# Shaping a minibinder against a DUF6434 protein

The target is a DUF6434 domain-containing protein from Pseudomonadota, and the binder is a helical minibinder of 92 residues.

Target sequence: METDWHSSSLTRSTIIDKNYKNTQNVRRFMIKECGENFRFNREFMIWISNATPKNLGDVVDEWKRRYKR

Starting binder: SREMRRIARRFYREVRGFLEEAIEFLRAFAENPEELVRSLERRAREIVRDFERAARRAESARELRREFERLNERLERTVERHMERVERARRQ

The site on the target combines helix residues (Q24, R27, R28, R42, M45 and I46) with loop residues (H6, S7, K21, N22, T23, F38, R39 and F40). What follows is a ranked series of variants, each made from the best design so far and compared with it. Every structure here, and every gain, loss or tie, is a computational estimate rather than a measurement.

## Step 1: A28G

Binder A28 sits in helix 1. The starting design has no reliable docked position, so its contacts are unknown. The model says A28G leaves binding about the same. The variant cannot be placed with confidence either, and the start is kept.

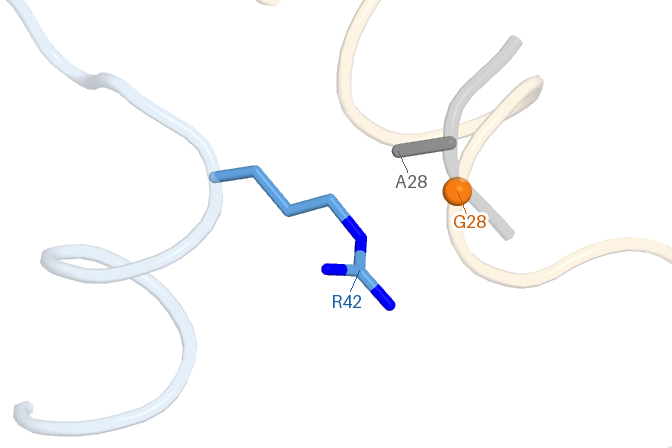
Binder A28G with target R42, showing the old side chain in gray, the new one in orange and the target in blue. Throughout, dashed lines are the polar contacts of just the one model drawn; the description keeps to bonds found in a majority of the models.

## Step 2: F18Q

Also in helix 1, the binder's aromatic F18 becomes a polar glutamine. Predicted binding deteriorates against the start. Losing hydrophobic surface may be the cause, but there are no dependable contacts to check.

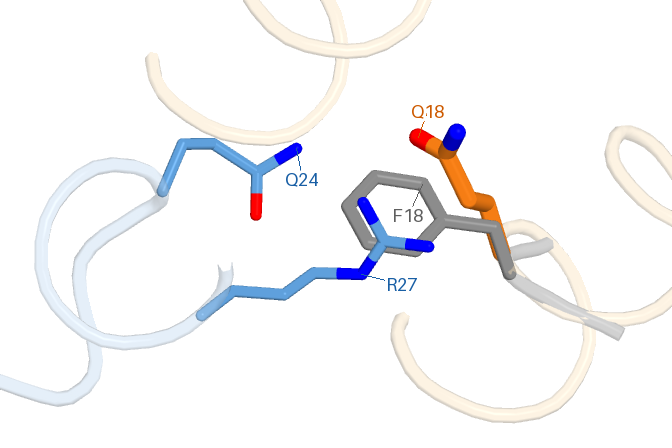
Binder F18Q with target Q24 and R27, the old binder laid onto the new pose.

## Step 3: A28D

This time binder A28 takes on a negative charge. The calculations indicate that A28D is neutral toward complex formation. Docking remains uncertain, and alanine stays.

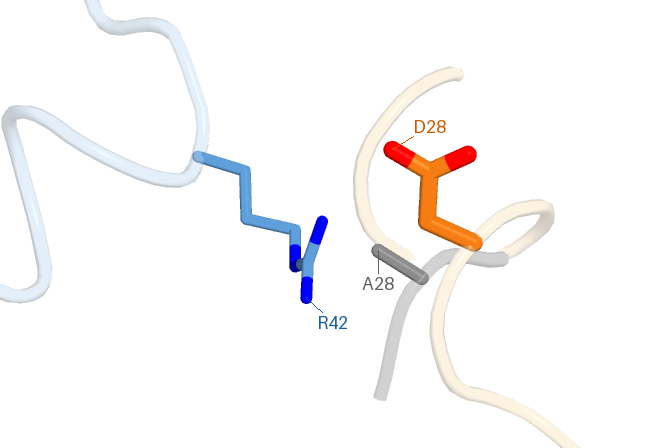
Binder A28D with target R42.

## Step 4: E14W

Binder E14, an acid in helix 1, becomes a bulky tryptophan. The model says E14W weakens the interface. Neither version settles convincingly on the target, so contacts cannot explain the drop.

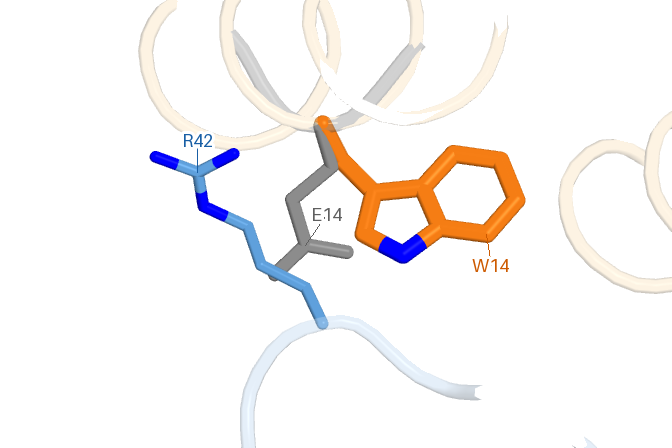
Binder E14W with target R42, the old binder laid onto the new pose.

## Step 5: E76P

In helix 3, proline replaces binder E76, whose partners are likewise unknown. Predicted binding improves, making this the best design so far.

The binder now has a credible position, with P76 resting against target T23 and Q24. Proline usually strains a helix, so the benefit may come from removing a glutamate that is too long for this spot or too near the binder's acidic E73.

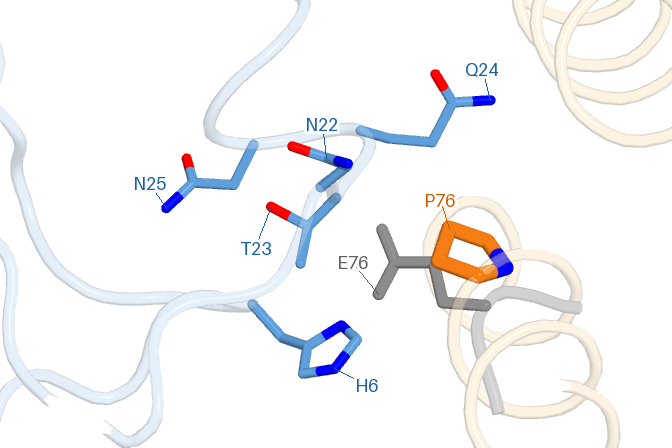
Binder E76P with target H6, T23 and Q24.

## Step 6: P76D

The new proline, which touches target T23 and Q24, becomes aspartate. The calculations indicate that P76D disfavors complex formation, so proline stays.

D76 keeps that packing and hydrogen-bonds to target H6 and the Q24 backbone. However, binder E73 loses its bonds to those same partners, and binder F18 loses touch with target F40. The two acids may be competing for one spot.

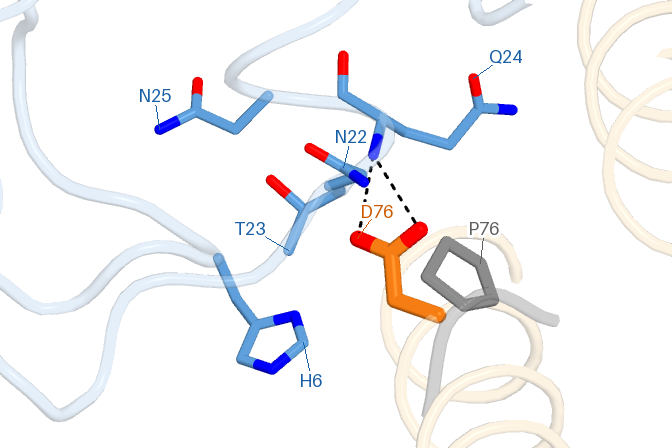
Binder P76D with target H6, T23 and Q24.

## Step 7: E14R+E73D

Binder E14 forms a salt bridge with target R28, and its backbone bonds to target Q24. Binder E73, in helix 3, hydrogen-bonds to target H6 and the backbone of Q24 and N25. The model says E14R+E73D greatly weakens the interface.

The variant no longer docks reliably. Arginine may repel target R28, and aspartate may fall short of the glutamate's partners, but the two effects cannot be separated.

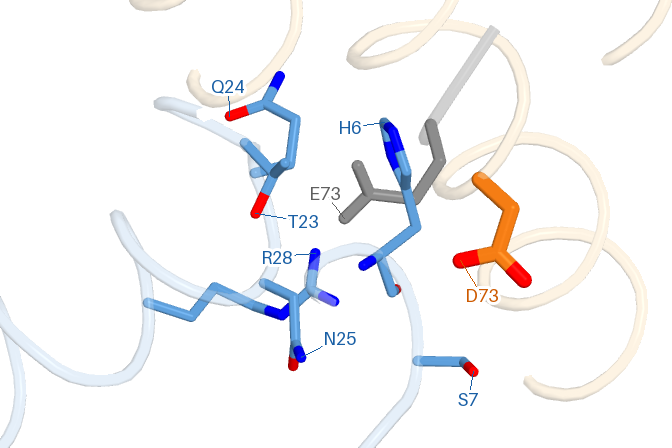
Binder E73D with target H6, Q24, N25 and R28, the variant laid onto the earlier design's pose.

## Step 8: F18V

Binder F18 lies against target N22, T23, Q24 and F40, and here becomes valine. Predicted binding deteriorates sharply against the best design so far. No trustworthy placement remains. Valine is hydrophobic too, but is probably too small to fill the ring's space, and it suits helices less well.

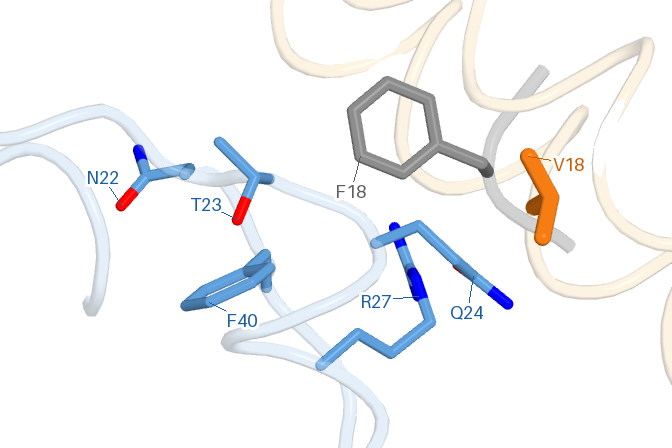
Binder F18V with target N22, T23, Q24 and F40.

## Step 9: A28G

A28G returns, now in the P76 design, where binder A28 touches target R42. The calculations indicate that it favors complex formation, and it is carried forward.

The backbone of G28 hydrogen-bonds to target R42, perhaps because losing the methyl group lets the arginine approach. The tie in step 1 suggests that this matters only once the binder is well seated.

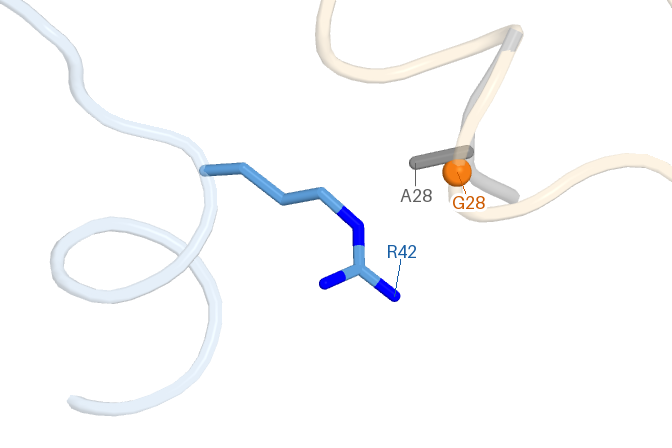
Binder A28G with target R42.

## Step 10: F29E

Next along helix 1, binder F29 only grazes target R42. With glutamate in its place, predicted binding improves, and F29E joins the best design so far. E29 forms a salt bridge with that arginine, which is probably worth more than a ring with little to lean on.

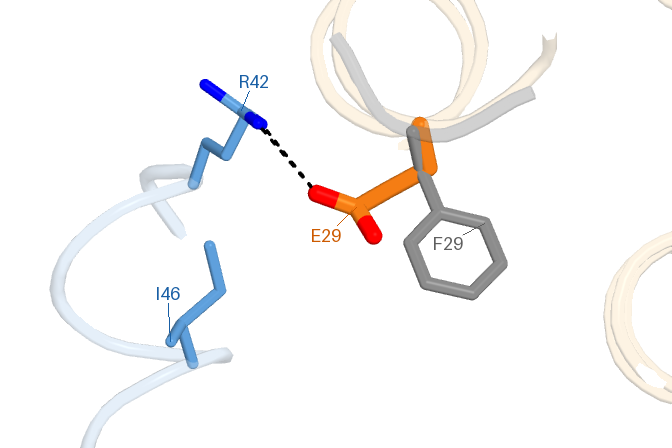
Binder F29E with target R42 and I46.

## Step 11: P76D

Binder P76, still against target T23 and Q24, again becomes aspartate, now alongside G28 and E29. The model says the interface is about as strong as before, so proline stays.

D76 bonds to target H6 and Q24, and binder E73 again gives up its bonds there. Binder E14 also loses its bond to target Q24. New contacts may offset this: binder F18 with target R27, binder N72 with target Q24, and binder E84 with target K21.

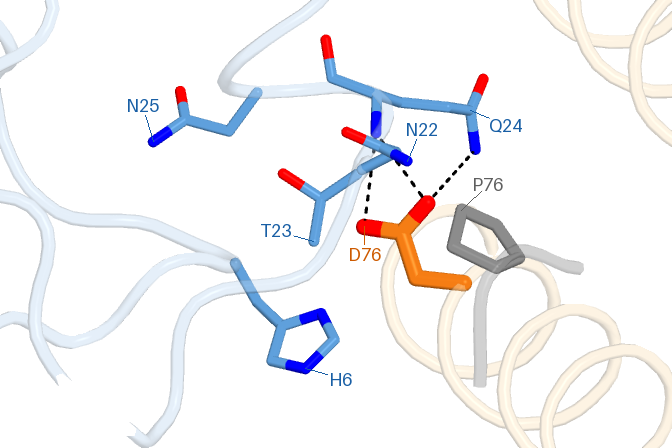
Binder P76D with target H6, T23 and Q24.

## Step 12: E73K

Binder E73 bonds to target H6 and the backbone of Q24 and N25, and now also pairs with target R28. With lysine there, predicted binding deteriorates steeply. The binder's position becomes uncertain. Lysine cannot accept hydrogen bonds as glutamate does, and the side chain of binder P76 presumably cannot take over.

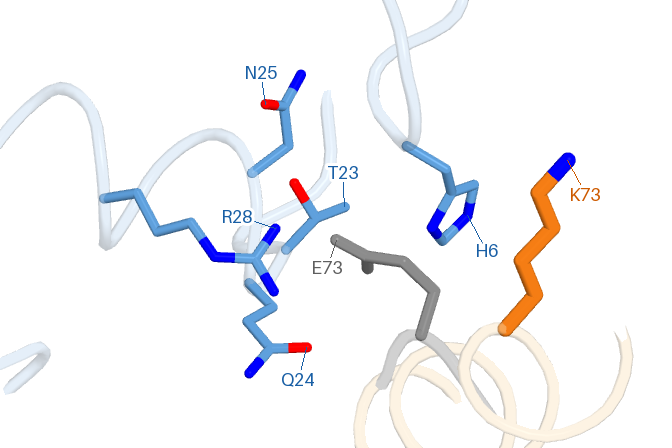
Binder E73K with target H6, Q24, N25 and R28.

## Step 13: N72S+E73L

In helix 3, binder N72 touches and hydrogen-bonds to target Q24, while its neighbor E73 holds the polar network around target H6. The calculations indicate that N72S+E73L strongly disfavors complex formation.

Reliable docking is lost. Leucine's side chain makes no hydrogen bonds and serine has less reach than asparagine, so either or both could be responsible.

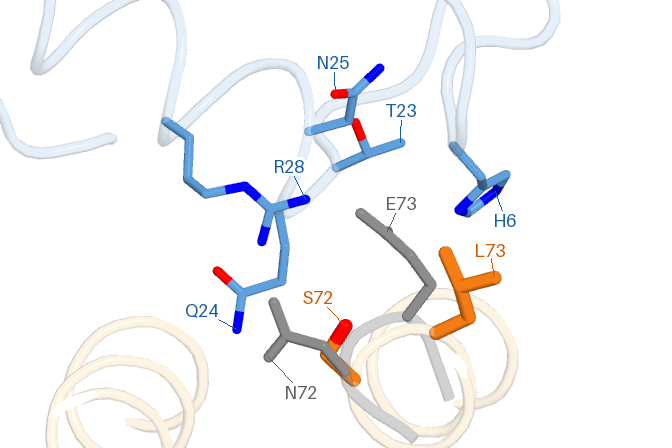
Binder N72S+E73L with target H6, Q24, N25 and R28, the variant laid onto the earlier design's pose.

## Step 14: F18M+E29D

Binder F18 nestles against target N22, T23, Q24 and F40, and binder E29 pairs with target R42. The model says F18M+E29D weakens the interface severely.

Both swaps look conservative, yet the variant has no dependable placement. Methionine may pack less well than a flat ring, or aspartate may be too short. This step does not tell them apart.

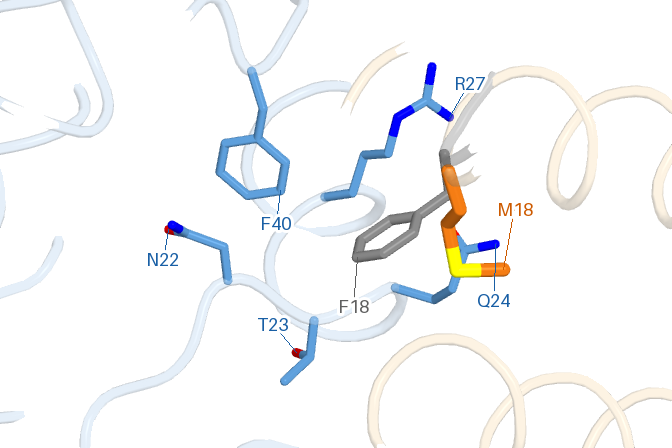
Binder F18M with target N22, T23, Q24 and F40, the variant laid onto the earlier design's pose.

## Step 15: E80A

Binder E80, in helix 3, hydrogen-bonds to target H6 and leans on target K21. Trimming it to alanine makes predicted binding far worse, and the complex is no longer well defined. The likely cost is losing both a hydrogen bond and a negative charge beside a lysine.

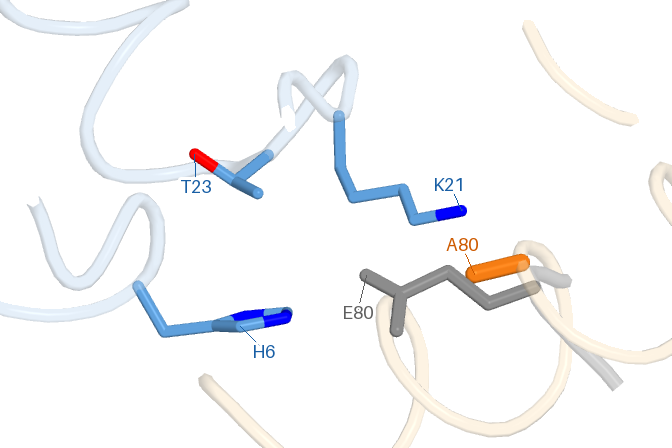
Binder E80A with target H6, K21 and T23, the variant laid onto the earlier design's pose.

## Step 16: E21D

Binder E21, in helix 1, lies against target R27, R39 and F40, forming a salt bridge with R27. The calculations indicate that E21D is neutral toward complex formation, so glutamate stays.

D21 keeps that bridge, adds one to target R39 and bonds to the backbone of target F40, though it stops packing against R27. An acid of either length seems to serve here.

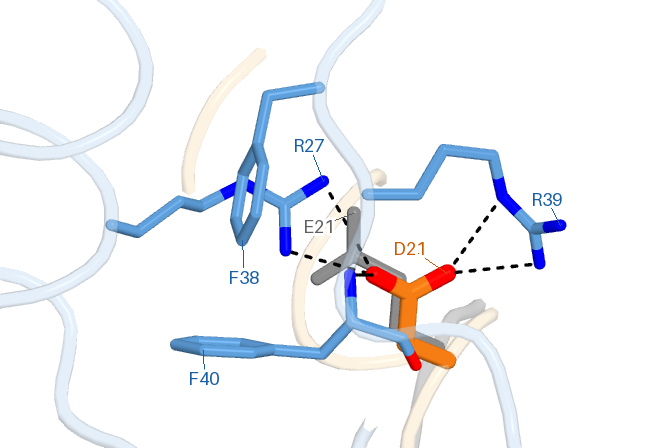
Binder E21D with target R27, R39 and F40.

## Step 17: E73K+P76D

Two mutations already tried singly now come together. Binder E73 engages target H6, Q24, N25 and R28, and binder P76 touches target T23 and Q24. The model says E73K+P76D strengthens the interface, and both are carried forward.

D76 bonds to target H6 and the Q24 backbone, while binder K73 simply rests against that histidine. Binder F18 gains packing with target R27, and binder E29 with target R42 and I46. In exchange, binder F25 and G28 lose their contacts with target R42, and binder E80 its bond to target H6.

On this same design, E73K alone is predicted to be very harmful and P76D alone neutral, so the gain belongs to the pair. Aspartate probably takes over the hydrogen bonding, while lysine removes a rival acid one helical turn away.

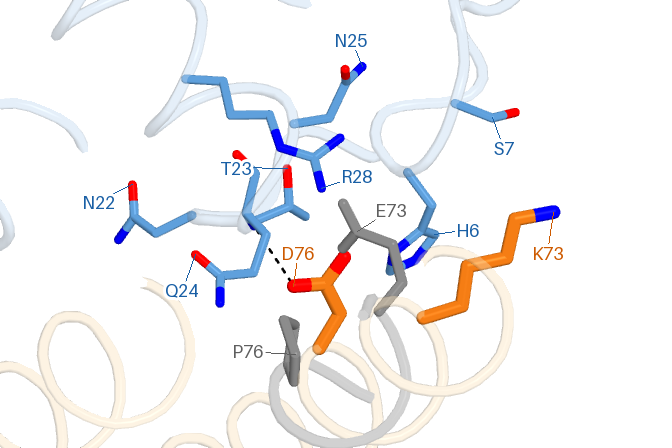
Binder E73K+P76D with target H6, T23, Q24, N25 and R28.

## Step 18: E14W+K73Y

Binder E14 still forms its salt bridge with target R28, and binder K73 touches target H6. With both made aromatic, predicted binding falls far below that of the best design so far.

W14 keeps the backbone bond to target Q24 and spreads over target Q24, R27, R28 and I31, while Y73 stays against target H6. But the salt bridge is gone, and binder F18 loses target N22, T23 and R27. Tryptophan may be crowding F18 out, which would fit the drop in step 4, though tyrosine could share the blame.

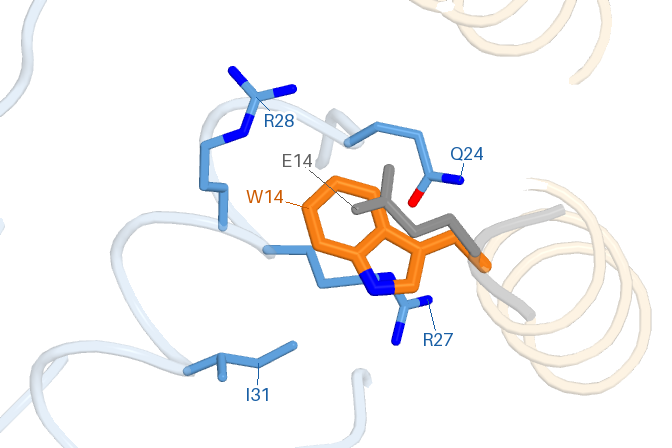
Binder E14W with target Q24, R27, R28 and I31.

## Step 19: K73H

Binder K73, resting on target H6, becomes histidine. The calculations indicate little effect on complex formation, so lysine stays. H73 keeps the packing and adds a bond to the backbone of target H6. With binder D76 in place, position 73 appears to have some latitude.

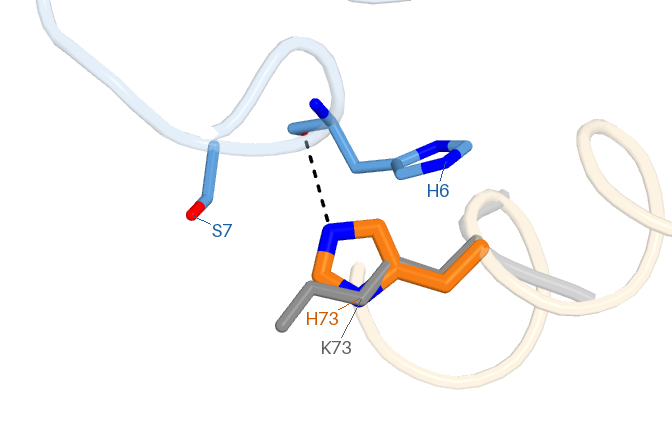
Binder K73H with target H6 and S7.

## The best design

The overall best is the design from step 17, which differs from the start by A28G+F29E+E73K+E76D. Its predicted binding is far better, and its interface is modelled with confidence.

Final binder: SREMRRIARRFYREVRGFLEEAIEFLRGEAENPEELVRSLERRAREIVRDFERAARRAESARELRREFERLNKRLDRTVERHMERVERARRQ

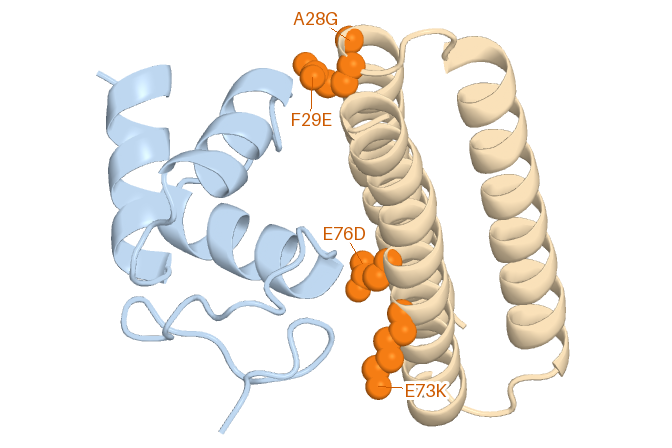
The whole final complex, with the target in pale blue, the binder in pale orange and the side chains that differ from the start as orange spheres.

## What this target wants

The predictions favor acids facing the target's positive charges, around a patch of hydrophobic packing. On binder helix 1, that means phenylalanine at 18, against target N22, T23, Q24, R27 and F40. It also means glutamate at 14 for target R28, either acid at 21 for target R27, and glutamate at 29 for target R42. Glycine at 28 helps in a seated binder, although its bond to R42 does not persist.

On binder helix 3, they favor a single acid bonding to both target H6 and the Q24 backbone, best supplied by D76 with lysine or histidine at 73. They also favor keeping binder E80, which ends up paired with target K21.

Other modelled contacts are never tested in isolation. Binder F25 and M83 cover target M45, and binder N72 bonds to target Q24. Binder E24, E69 and E84 pair with target R39, R28 and K21, respectively.

The predictions argue against replacing binder F18 with a smaller or polar residue, putting tryptophan at 14, trimming E80 to alanine, or removing the acid at 73 without supplying one at 76. Extra contacts alone are a poor guide here, because a new side chain can cost its neighbors theirs.